# Mutating a minibinder against a Vibrio Trp operon repressor homolog

An arginine set between two acidic binder side chains was the most distinctive residue of the modelled site on the target, a Trp operon repressor homolog from Vibrio. The binder was a helical miniprotein of 88 residues. All structures and changes in binding described here were computed, and none was measured.

Target sequence: MNPIDQEWQKLLVTIAKAAEQDEHQTLLSIMLTPDEKEALVTRAKILHKLLNESCSQRQISQDLGVGIATVTRGSNELKGRSEEEQQLVSRLLKPFIE

Starting binder sequence: SPSPTTLRKLRRIARMVDAITDYLRRNADRFREPGVADLFLDLAAENIDQALNGEITADEVLDDLEDFLAQVDGFDLDVFRRFFRRYY

Structure prediction before any mutation:
Amino acid sequence: MNPIDQEWQKLLVTIAKAAEQDEHQTLLSIMLTPDEKEALVTRAKILHKLLNESCSQRQISQDLGVGIATVTRGSNELKGRSEEEQQLVSRLLKPFIE
Amino acid sequence: SPSPTTLRKLRRIARMVDAITDYLRRNADRFREPGVADLFLDLAAENIDQALNGEITADEVLDDLEDFLAQVDGFDLDVFRRFFRRYY
Repeated sequence: MNPIDQEWQKLLVTIAKAAEQDEHQTLLSIMLTPDEKEALVTRAKILHKLLNESCSQRQISQDLGVGIATVTRGSNELKGRSEEEQQLVSRLLKPFIE
Repeated sequence: SPSPTTLRKLRRIARMVDAITDYLRRNADRFREPGVADLFLDLAAENIDQALNGEITADEVLDDLEDFLAQVDGFDLDVFRRFFRRYY
């Protein structure tokens, strides 16, 4: 595992511990710029539509008002993921959009 | 199923996609983003499949491909227009 992946795992643990104490809003609001926060929310919406709504990339771009390349980048992140990984993310993101 | 005219258009688009994908791979060092060729091909394959199913038109396939390439830093849209004229 390269050094950035190890630091990423440590950060995930930190976020999880913050969430246990209801402190994750403060933590993430400081860690992320407004643009980074928006990009993350947009990625979650794209993934939800790809996994749960059977939407084409074109339809997602139109529905969300984002460029087609942004949608394509999200779609590519699912490429090569296992069915188990996709089902996990699908379930986690359903409440996010509803 | 698509009309004979639509099938001819999609065959031309498929050949153009192959040529553009090859161009993107040969010129990968011009793009800040890695894997641009693979992203383009993934979008093109989905759009062509949708057009074969009658869900979108061949012109809409071309629009989406152009829009994708317009969002690639380092890609010159005049290159797309040259491929379009040659193959379509």

Every mutation was made in the binder, and each mutant was built from and compared with the parent, the best design up to that point.

## The contact helices and their surroundings

The first mutant combined L to Y at position 43 with D to W at position 64. In helix 2, L43 had packed against target Q57 and I68, while D64 in helix 3 had formed a salt bridge with target R58, the flanked arginine. This binder was predicted to fall far short of the parent, and no reliable complex emerged. Crowding by the aromatic rings or loss of the charge pair could have been responsible.

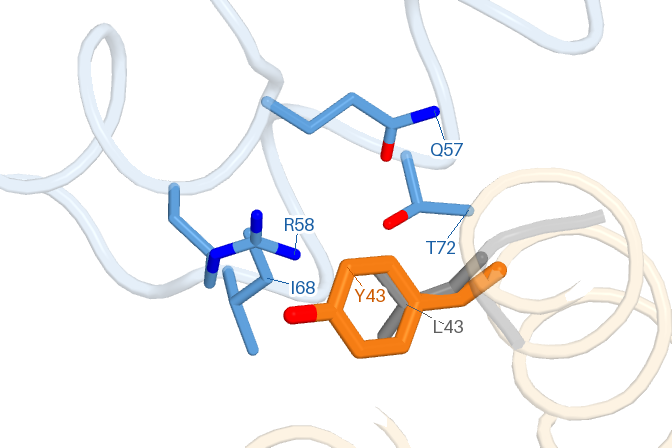
L to Y at position 43 near target Q57, R58, I68 and T72, with the old side chain gray, the new one orange and target residues blue. Dashes in these pictures mark polar contacts in a single prediction; the description keeps to bonds found in a majority of the models.

I to V at position 13 shortened a helix 1 residue that had no stable contact with the target. Next to the parent, this mutant was predicted to bind about equally well. V13 also stayed off the interface, which probably explained the indifference, and the parent was retained.

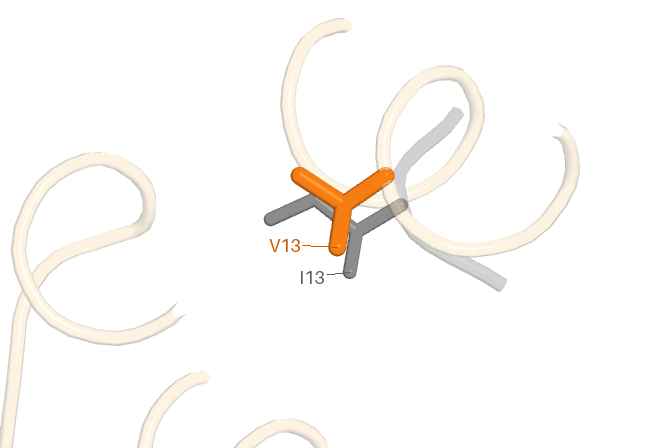
I to V at position 13, with no target residue close enough to be drawn.

E to F at position 46 was paired with Q to A at position 71. E46 had lain against target Q57 and hydrogen-bonded to its backbone. Q71 had packed against target G67 and A69 and bonded to the backbone of I68 and A69. Introducing the pair sharply lowered predicted binding and left the binder's placement uncertain. Neither new side chain can form such hydrogen bonds, so either substitution might have removed an anchor.

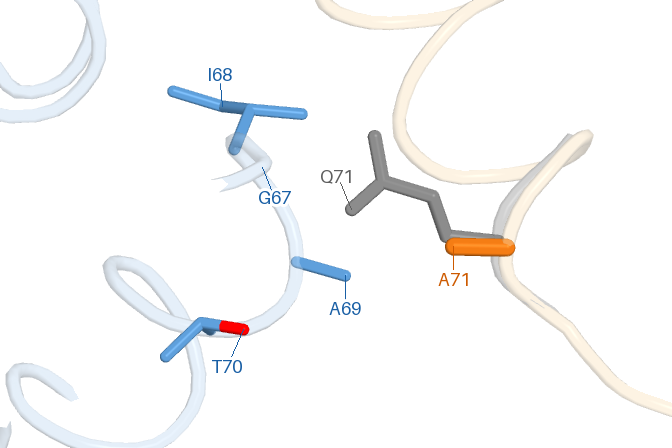
Q to A at position 71 beside target G67, I68, A69 and T70.

## The patch around target T72

L to H at position 39 and F to Y at position 68 altered neighboring contacts: L39 had rested on target T72, R73 and N76, and F68 on target A69 and T72. The computed effect was strongly unfavorable, with no dependable binding mode. Both mutations put polar atoms into a hydrophobic contact, where they may have lacked partners.

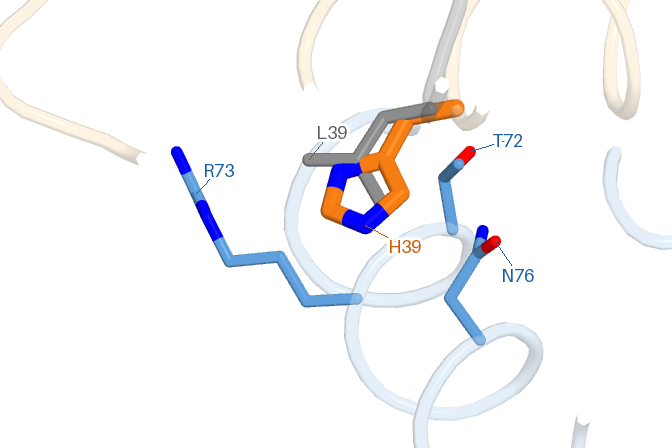
L to H at position 39 beside target T72, R73 and N76.

The next mutant carried L to V at position 39, on the same patch, and D to N at position 67, where the aspartate had only grazed target I68. It greatly underperformed the parent in the prediction and could not be placed with certainty. Valine may have been too short to fill the leucine's space, although the lost charge at position 67 could also have mattered.

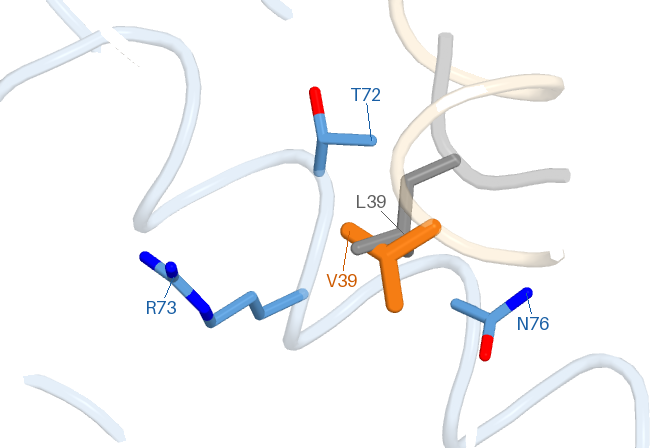
L to V at position 39 facing target T72, R73 and N76.

E to D at position 46 shortened the side chain bonded to target Q57, and F to R at position 68 replaced the ring lying on target A69 and T72. Compared with the parent, the mutant was expected to bind far worse, and its orientation was unresolved. A positive charge plausibly suited this arginine-flanked patch poorly, but the pair did not separate the two effects.

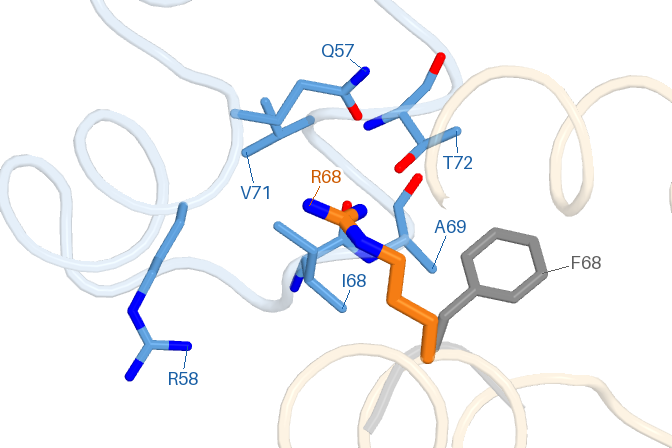
F to R at position 68, laid onto the earlier design's pose, with target Q57, R58, I68, A69, V71 and T72.

F to T at position 68 changed only the residue covering target A69 and T72. This mutation alone caused a large drop in predicted binding, and no credible complex was obtained. The small target side chains there probably needed a broad nonpolar cover that threonine could not supply.

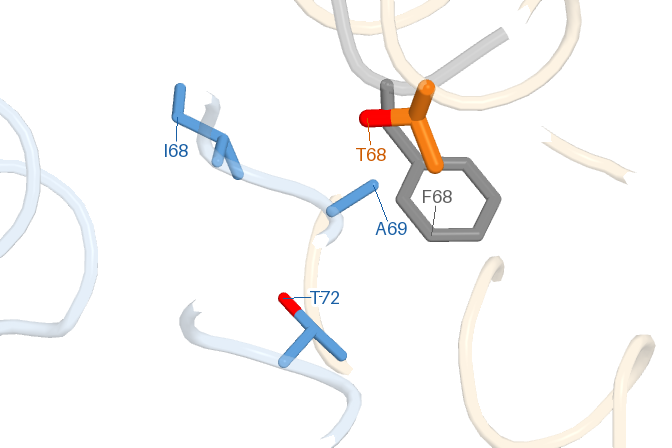
F to T at position 68 beside target I68, A69 and T72.

E to P at position 33 removed a loop glutamate that had formed a salt bridge with target R73, while L to F at position 39 enlarged the contact with target T72, R73 and N76. The combination was computed to be highly unfavorable and gave no settled pose. Proline lacks the charge and restricts the backbone, and phenylalanine may have been too bulky.

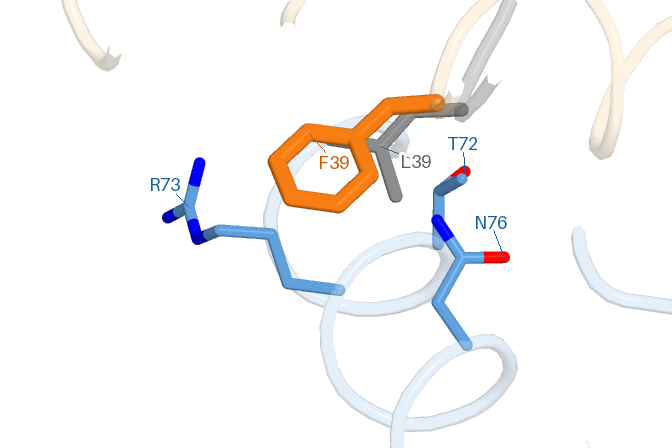
L to F at position 39 against target T72, R73 and N76.

## The polar contacts from target Q57 to A69

I to V at position 13, away from the interface, was combined with Q to E at position 71, where glutamine had bonded to the backbone of target I68 and A69. The binder bearing both was predicted to outperform the parent and became the new parent. E71 kept those bonds and the packing on target G67 and A69, while V13 remained out of contact. Since V13 alone had been neutral, the gain probably came from E71. Target I68 and A69 begin a helix, where exposed backbone NH groups generally favor a negative charge.

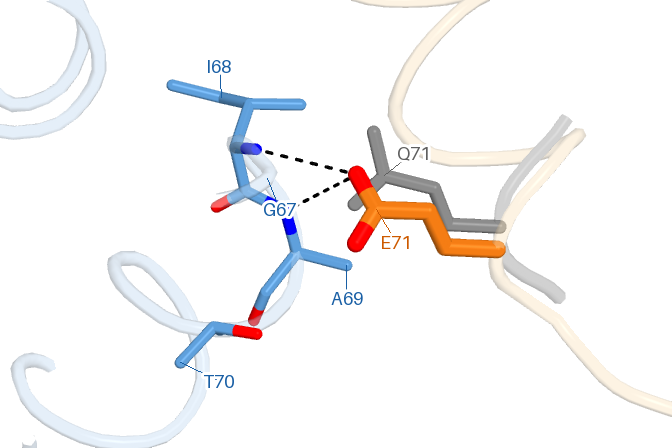
Q to E at position 71 beside target G67, I68, A69 and T70.

E to I at position 60 replaced the other acid paired with target R58, in helix 3. Relative to the parent, the mutant was modelled as binding about as well and was not adopted. I60 still lay against R58 without a salt bridge, suggesting that this charge was dispensable while D64 remained.

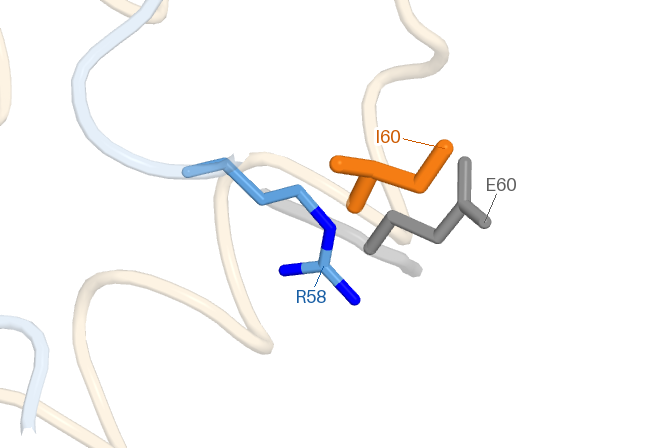
E to I at position 60 next to target R58.

E to D at position 46 was next paired with D to N at position 64. In this parent, E46 bonded to both the backbone and side chain of target Q57, and D64 paired with target R58. Introducing the two mutations lowered predicted binding. D46 and N64 still touched their respective partners, but the hydrogen bonds and salt bridge were gone, and either loss could have explained the decline.

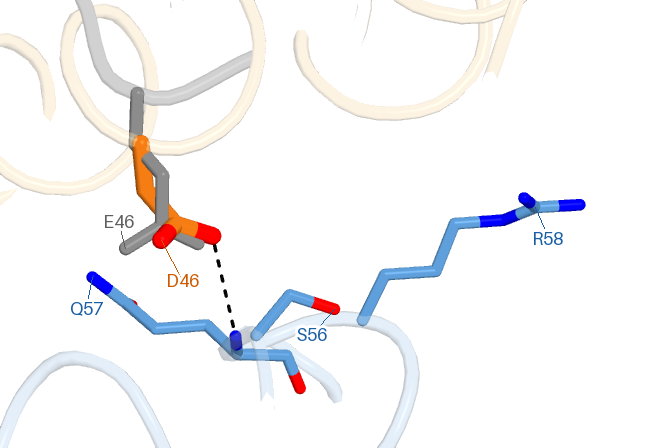
E to D at position 46 near target S56, Q57 and R58.

L to A at position 43 trimmed the side chain packed on target Q57 and I68, and E to L at position 60 removed a salt bridge to target R58. The predicted effect was severely unfavorable, with no trustworthy docked arrangement. Because isoleucine had been tolerated at position 60, a cavity left by A43 was the likelier cause, although neither mutation was tested alone.

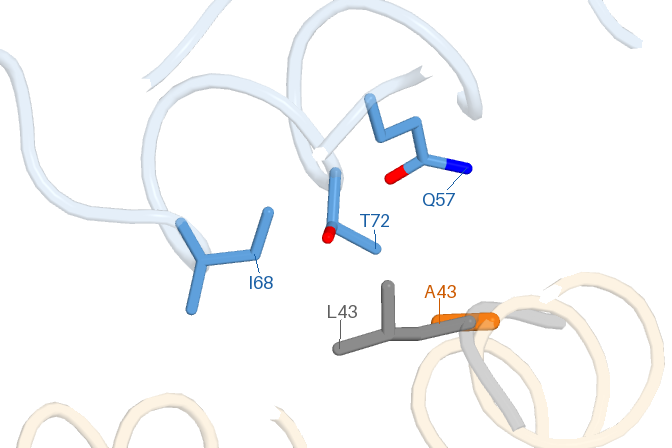
L to A at position 43, laid onto the earlier design's pose, with target Q57, I68 and T72.

D to E at position 64 lengthened the acid paired with target R58. This binder underperformed the parent in the calculation. E64 kept the salt bridge and also reached target I68, while binder N47 gained a hydrogen bond to R58 and binder E60 lost its packing there. The longer side chain may have disturbed the fit around the arginine, so charge alone appeared insufficient.

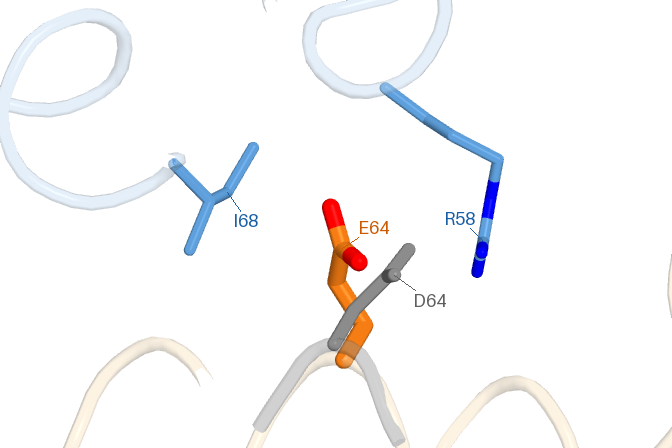
D to E at position 64 with target R58 and I68.

E to D at position 46 was then made by itself, shortening the residue bonded to target Q57. Next to the parent, it was predicted to bind about equally well, and E46 was kept. D46 lost the backbone bond and packing but still hydrogen-bonded to Q57, and binder E60 lost its packing on target R58. A new salt bridge from D46 to target K79, and a backbone hydrogen bond between binder D42 and K79, may have compensated. This tolerance pointed to R68 and N64 as the likelier liabilities in the earlier pairs containing D46.

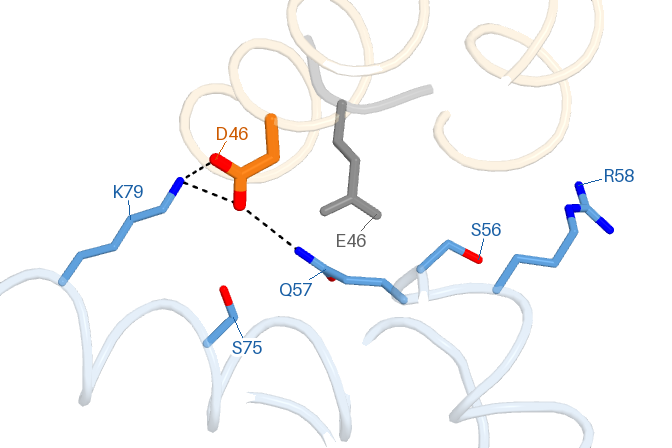
E to D at position 46 with target S56, Q57, R58, S75 and K79.

## The edges of the site

E to D at position 33 and E to D at position 71 shortened the acids that had reached target R73 and the backbone of target I68 and A69, respectively. Together they lowered predicted binding steeply, leaving no well-defined complex. With both charges preserved, inadequate reach at one or both positions was a reasonable explanation.

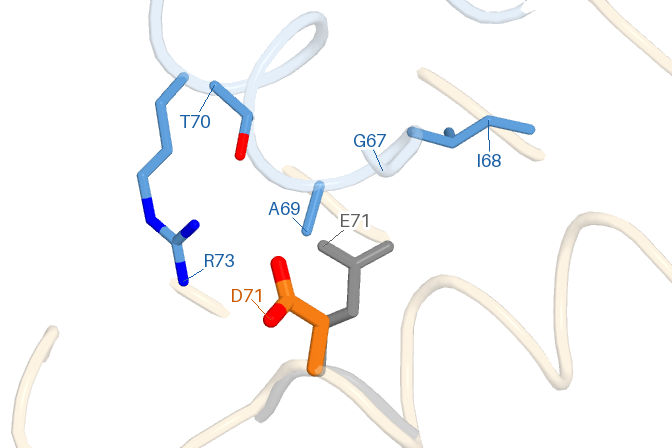
E to D at position 71 near target G67, I68, A69, T70 and R73.

Q to N at position 50 shortened a helix 2 residue that had hydrogen-bonded to target S56, and L to M at position 77 changed a helix 4 residue with no persistent target contact. The computed effect was favorable, and both mutations were carried forward. N50 only brushed S56, and M77 stayed clear of the target. The contacts did not explain the gain, and neither mutation could be credited individually.

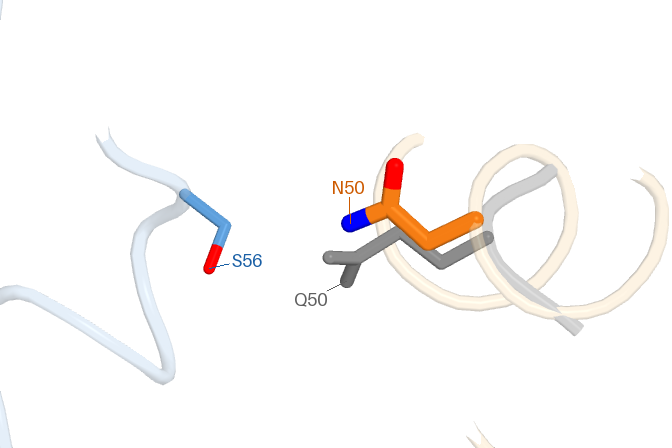
Q to N at position 50 beside target S56.

N to E at position 47 added a charge to helix 2, where the asparagine had made no lasting target contact. The resulting binder was predicted to surpass the parent and replaced it. E47 made only marginal contact with target R58, so the benefit may have come from general electrostatic attraction to the arginine.

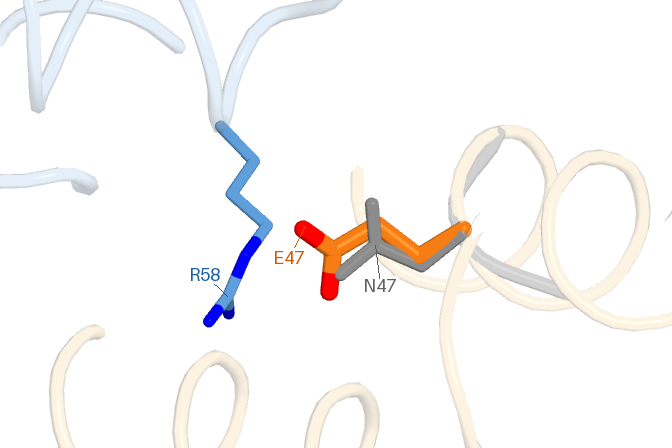
N to E at position 47 near target R58.

E to V at position 33 replaced the loop residue that had packed against target R73 and formed a salt bridge with it. Against the parent, this mutant was expected to bind far worse and was discarded. V33 made no sustained target contact, and a backbone hydrogen bond between binder E71 and R73 also disappeared. E33 may therefore have held the arginine in position for both interactions.

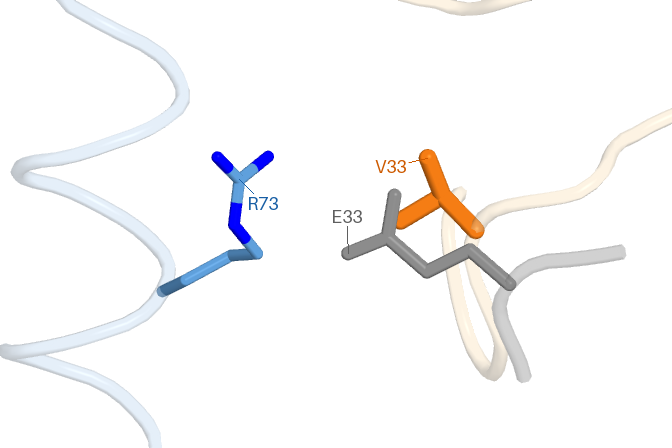
E to V at position 33 beside target R73.

## The interface as a whole

The best design carried V13, E47, N50, E71 and M77. It was predicted to bind far better than the starting binder, with a confidently modelled interface.

Final binder sequence: SPSPTTLRKLRRVARMVDAITDYLRRNADRFREPGVADLFLDLAAEEIDNALNGEITADEVLDDLEDFLAEVDGFDMDVFRRFFRRYY

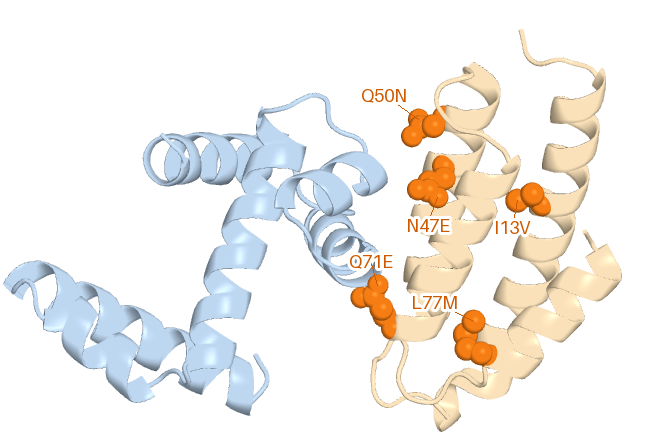
The final complex, with the target pale blue, the binder pale orange and side chains that differ from the start shown as orange spheres.

The predictions favored a hydrophobic center bordered by well-placed acids. Binder L39 and F68 covered the patch around target T72, and L43 packed on target Q57 and I68. Every mutant that made these positions smaller, bulkier or more polar fared much worse, although only position 68 was changed in isolation.

Around that center, the models preferred glutamate at binder position 33 for target R73, glutamate at 71 for the backbone of target I68 and A69, and aspartate at 64 for target R58, with a further glutamate nearby at 47. Position 46 accepted either acid beside target Q57, and position 60 tolerated isoleucine. The predictions argued against disturbing the hydrophobic center, removing the charge at 33 or 64, lengthening the acid at 64, or shortening those at 33 and 71 together.